Client: A phenylalanine stands out on a strand of my target, among threonines and lysines. The protein is a DUF11 domain-containing protein from Niallia circulans.

Target sequence: AYDPDQPLDPDEPGKDPEDPIKTPPTETEVVSSAGELSSKKAVFNANGDAIDGQKVKVGDKLTYKITAENIKEATTIVKNVKVIDNIPEGLSYVPGTLTVNGEAKDDSAVNGQVVKVDNIGSLKGGEKVEVAFTVTVT

Starting nanobody: EVQLVESGGGLVQAGGSLRLFCAASGFTFSKYNMAWLRQAPGKRREWVALILANGNTDYADSVKDRFTISRDNAKNTVSLQMNSLKPEDTAIYFCARYDGGIPGLWGQGTQVTVSS

Consultant: That is the target's F44, which the binder's I102 lies against, counting sequentially along each chain. Every structure here is predicted, and every binding outcome is computed from it rather than measured.

Client: Does G100L, in CDR3, make this a better binder?

Consultant: No, a far worse one, by prediction. The binder's G100 lightly brushes the target's T63, K65, T99 and nearby residues. With leucine, no reliable pose emerges, suggesting there is little room for a side chain.

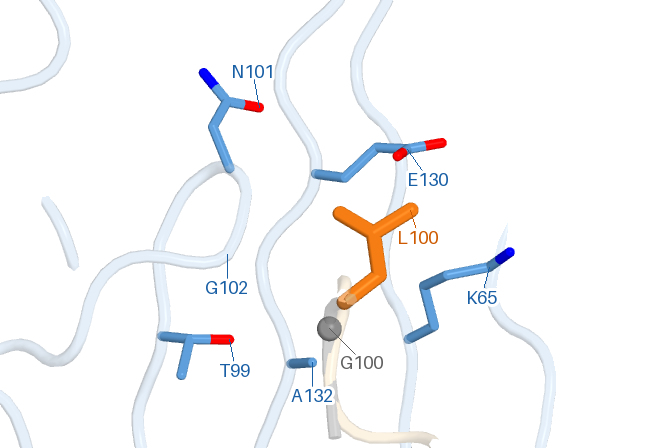
G100L near the target's K65, T99 and E130, with the old side chain gray, the new one orange and target residues blue. These views use one predicted model apiece and draw its polar contacts as dashes; only those that persist from model to model count as bonds in the text.

Client: Is the neighboring G101Y variant worse at binding than the parent sequence?

Consultant: Yes, it is predicted to be worse. The glycine's backbone hydrogen-bonds to the target's T63, while the tyrosine variant cannot be placed confidently. A ring may hinder that close approach.

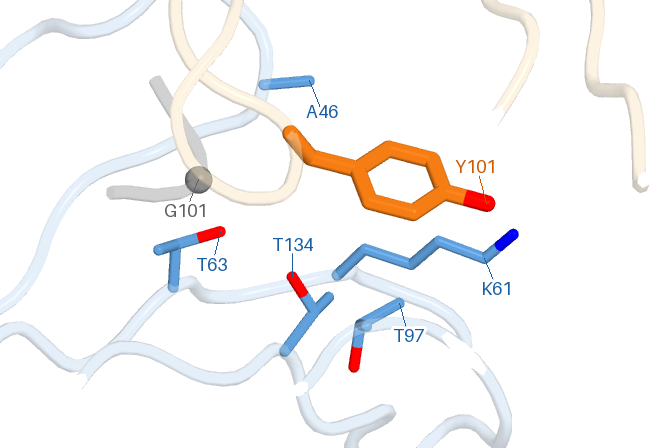
G101Y laid onto the earlier pose, near the target's A46, T63 and T134.

Client: Verdict on K31G with Y32W, in CDR1?

Consultant: Predicted to be strongly detrimental. The binder's K31 makes a salt bridge with the target's E103 and a backbone hydrogen bond to its A104, while Y32 rests on the target's G102 and E103. Removing the charge and enlarging the ring together leaves the pose uncertain.

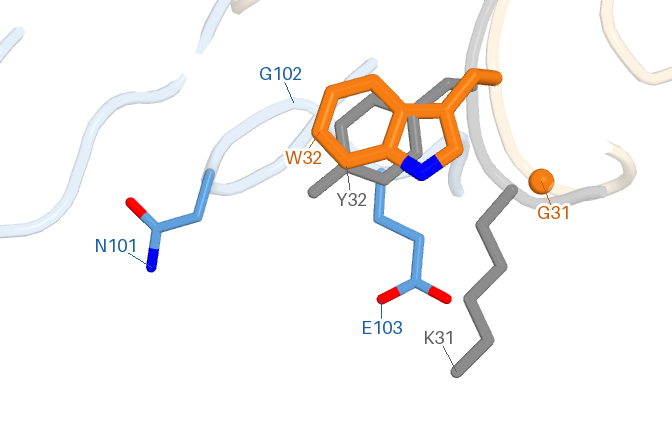
K31G and Y32W beside the target's N101, G102 and E103.

Client: Do A53G and D58L, in CDR2, improve binding?

Consultant: No, the prediction is worse, with no dependable pose. The binder's A53 only grazes the target's A104, but D58 forms a salt bridge with the target's K61, which leucine cannot do. That is a plausible cause, though neither edit is isolated.

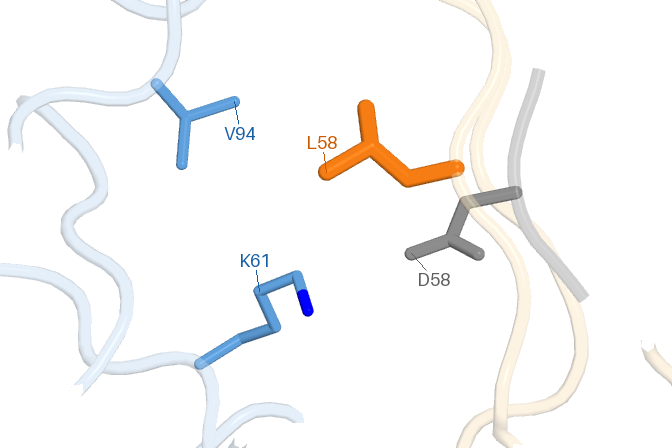
D58L near the target's K61 and V94.

Client: Is the variant with Y32L and I102A worse than the parent sequence?

Consultant: Yes, far worse in the model, and its placement is unresolved. It loses the CDR1 ring and the CDR3 isoleucine that covers the target's F44, G48, T63 and K65. Alanine probably cannot fill that patch, but either edit could be responsible.

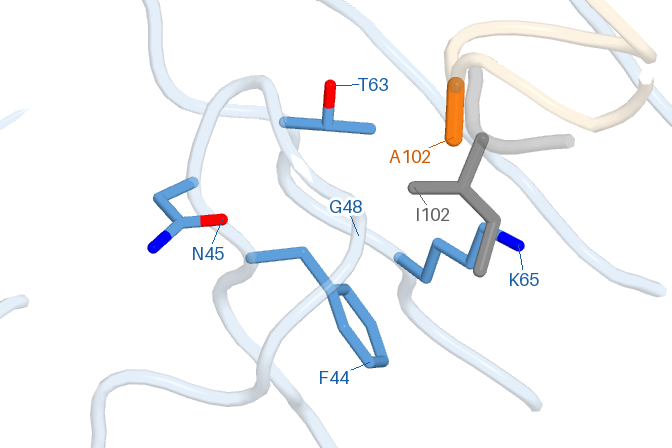
I102A beside the target's F44, G48, T63 and K65.

Client: Verdict on N33K with G101Q?

Consultant: Strongly detrimental, as computed. The binder's N33, in CDR1, skims the target's G96, T99 and A104, and G101 bonds to the target's T63. No convincing complex forms with the longer side chains, and either may crowd the interface.

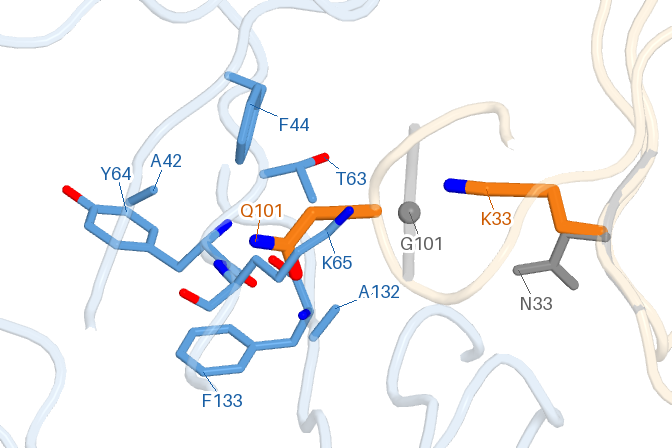
G101Q and N33K laid onto the earlier pose, with the target's F44, T63 and K65.

Client: Do N54R and D99Y make it a better binder?

Consultant: Yes, the prediction improves, and this becomes the parent sequence. In CDR2, N54 hardly meets the target's G96, whereas arginine packs there and forms a salt bridge with the target's D107. In CDR3, position 99 trades a backbone hydrogen bond to the target's K65 for packing on its G102.

The binder's Y98 and G100 gain hydrogen bonds to the target's A46 and T134 respectively, while G101 loses its bond to the target's T63. This trial cannot divide the credit.

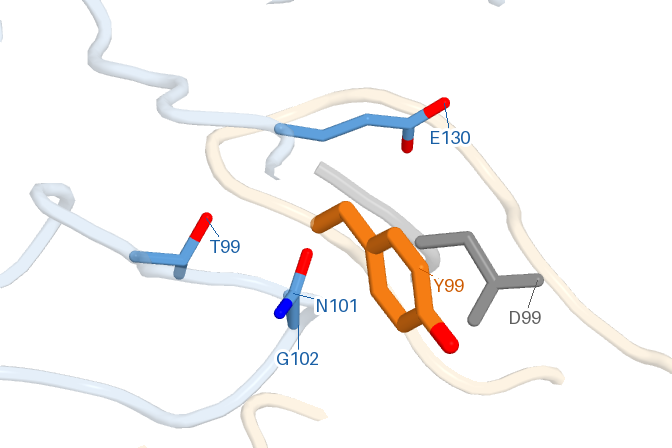
D99Y near the target's T99, N101, G102 and E130.

Client: Is the variant with Y32K and G101Y worse than this parent sequence?

Consultant: Yes, it is predicted to be worse. The lysine hydrogen-bonds to the target's G102 backbone but gives up the packing on its E103. The new tyrosine lies against the target's A46, K61, T97 and T134, and its backbone bonds to T63 and T134. Meanwhile the binder's G100 loses its T134 bond. Added contacts need not mean a better fit.

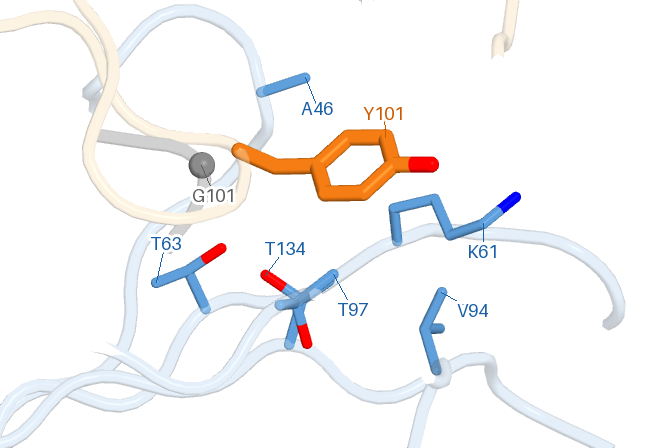
G101Y among the target's A46, K61, T63, T97 and T134.

Client: Verdict on L52F with G100I?

Consultant: Strongly detrimental in the prediction, with no settled pose. The binder's L52, in CDR2, rests on the target's G96, and G100 bonds through its backbone to the target's T63 and T134. Crowding at 100 would fit the G100L result, though phenylalanine may contribute.

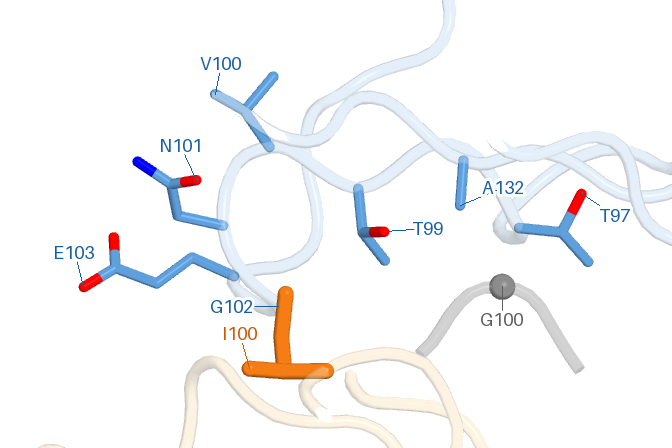
G100I laid onto the earlier pose, near the target's T97, T99 and A132.

Client: Does reverting with Y99D make it a better binder?

Consultant: No, a worse one, by prediction. Aspartate regains the backbone bond to the target's K65, but the packing on its G102 goes, as do the binder's Y98 and G100 bonds to the target's A46 and T134. So tyrosine is favored over aspartate, perhaps because a charge sits poorly near the target's E130.

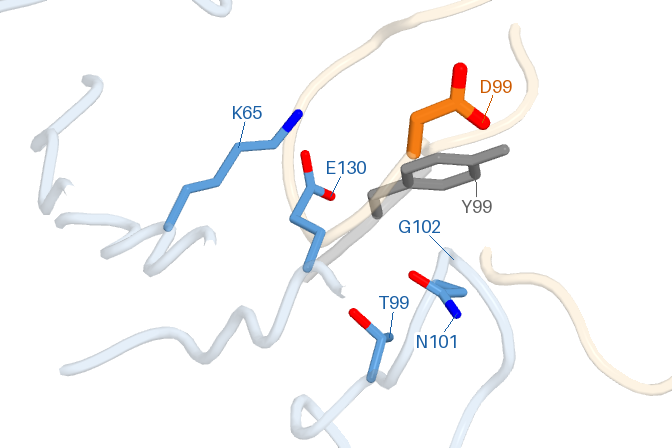
Y99D near the target's K65, G102 and E130.

Client: Is the G101R variant worse than the parent sequence?

Consultant: Yes, far worse, as modelled. Glycine sits lightly against the target's N45, A46, T63 and T134. Arginine yields no trustworthy pose, again suggesting that side chains here disturb the loop's fit.

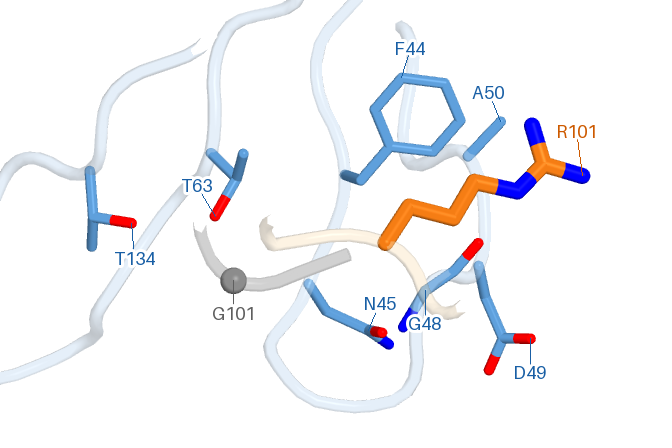
G101R laid onto the earlier pose, near the target's F44, N45, D49 and T63.

Client: Verdict on L52E?

Consultant: Predicted to be strongly detrimental, with the pose left in doubt. Leucine covers the target's G96, which offers no charge to pair with. Burying a carboxylate there would probably be costly.

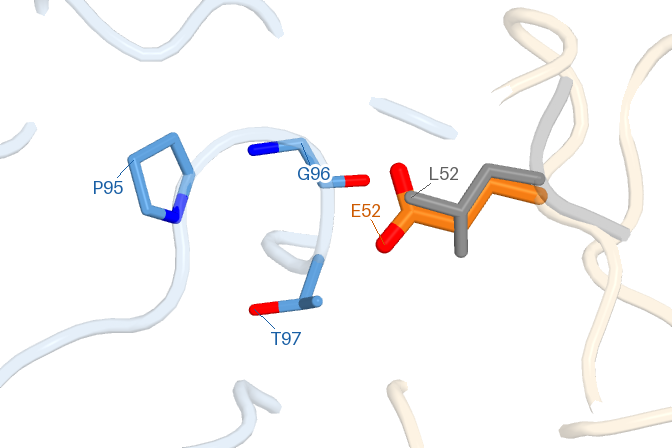
L52E beside the target's P95, G96 and T97.

Client: Does G101T improve binding?

Consultant: No, it is expected to weaken it. Threonine turns glycine's light touch into hydrogen bonds with the target's T63 and T134, but the binder's Y98 and G100 lose theirs to the target's A46 and T134. Even a small side chain seems to unsettle its neighbors.

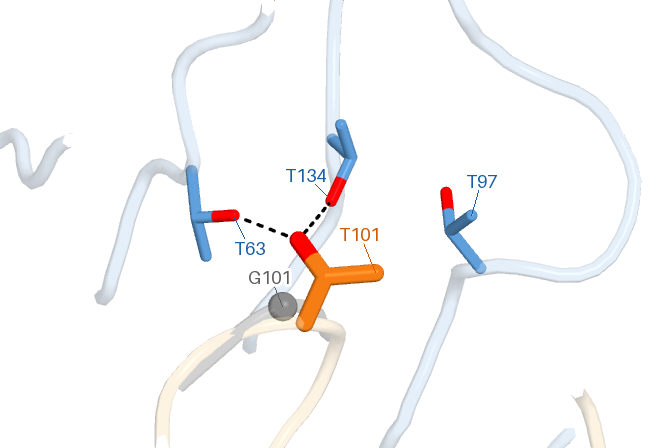
G101T beside the target's T63, T97 and T134.

Client: Is the Y99L variant worse than the parent sequence?

Consultant: No, it is predicted to be about equivalent. Leucine gives up the packing on the target's G102 and only brushes its T63, E130 and A132. Avoiding aspartate may therefore matter more than having a ring. The parent sequence keeps tyrosine.

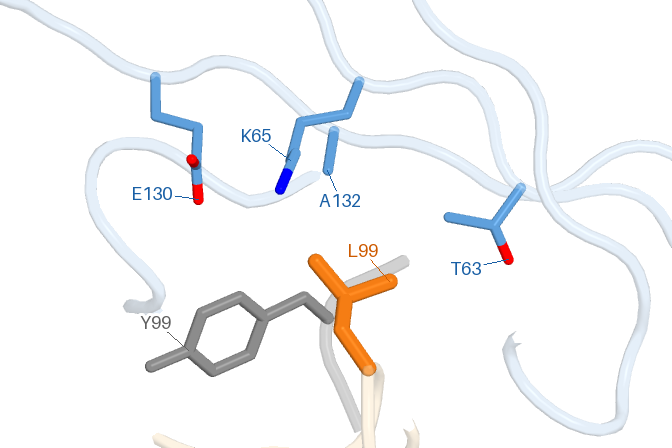
Y99L, with the old binder laid onto the new pose, near the target's T63, E130 and A132.

Client: Verdict on the reversion R54N?

Consultant: Predicted to be strongly beneficial, and it becomes the parent sequence. Asparagine barely reaches the target's G96, and the salt bridge to its D107 disappears. In CDR3, G101 recovers its backbone bond to the target's T63, while G100 loses its T134 bond. The contacts do not explain so large a gain, though arginine may hold the binder in a less favorable position.

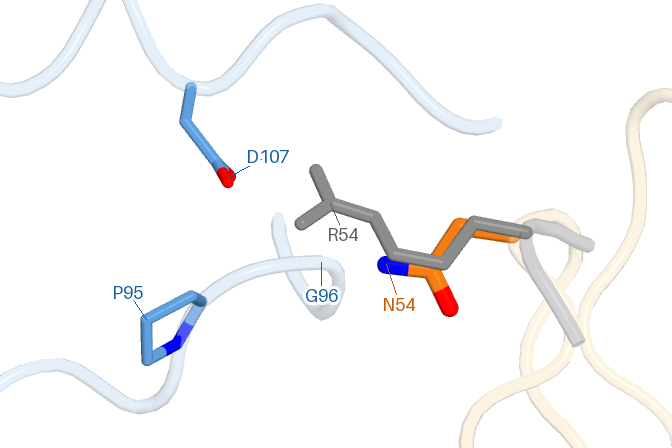
R54N near the target's P95, G96 and D107.

Client: Do Y32H and P103D make it a better binder?

Consultant: No, a worse one, by prediction. Histidine still packs on the target's G102 and E103, but its hydrogen bond goes to the target's G102 backbone instead of N101. In CDR3, proline rests on the target's N47 and G48, whereas aspartate finds no lasting contact.

The binder's R45 gains a salt bridge with the target's D49, and Y98 switches its bond from the target's A46 to T63. The binder's Y99 loses its packing on the target's N101, and G100 its bond to the target's T99. CDR3 appears to shift, but neither edit can be singled out.

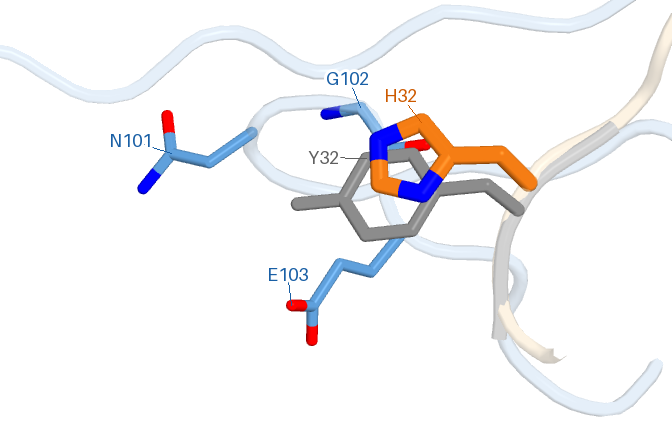
Y32H beside the target's N101, G102 and E103.

Client: Which design comes out best?

Consultant: The starting nanobody with only D99Y. It has a confident modelled interface and is predicted to bind far better than the start.

Final sequence: EVQLVESGGGLVQAGGSLRLFCAASGFTFSKYNMAWLRQAPGKRREWVALILANGNTDYADSVKDRFTISRDNAKNTVSLQMNSLKPEDTAIYFCARYYGGIPGLWGQGTQVTVSS

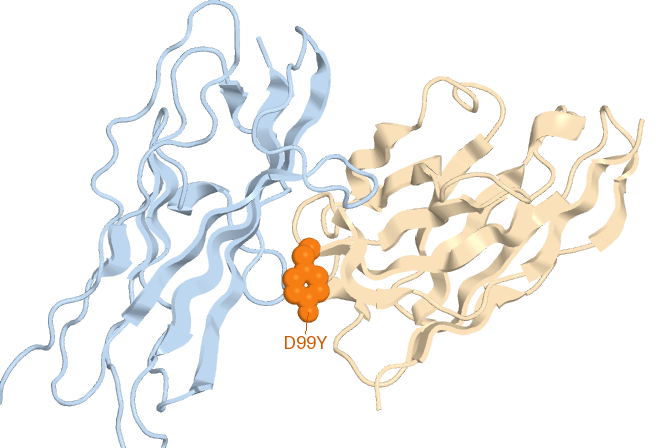
The whole final complex, with the target pale blue, the binder pale orange and the side chain that differs from the start as orange spheres.

Client: So what does this target want from a binder?

Consultant: The predictions favor a CDR3 that lies close to the target's strands. Glycines at 100 and 101 let its backbone hydrogen-bond to the target's T99, T63 and T134. Position 99 prefers an uncharged residue, tyrosine or probably leucine, to aspartate. In CDR2, they favor leucine at 52 against the target's G96 and T97, and asparagine over arginine at 54.

Other contacts look worth keeping, though no trial isolates them. The binder's I102 covers the target's F44, while W47, Y98 and P103 meet the target's loop from A46 to G48. The binder's K31 and Y32 hold the target's loop around E103, and D58 pairs with the target's K61.

The predictions argue against side chains at binder positions 100 and 101, acidic residues at 52 or 99, and accepting a new salt bridge or hydrogen bond without checking what its neighbors lose.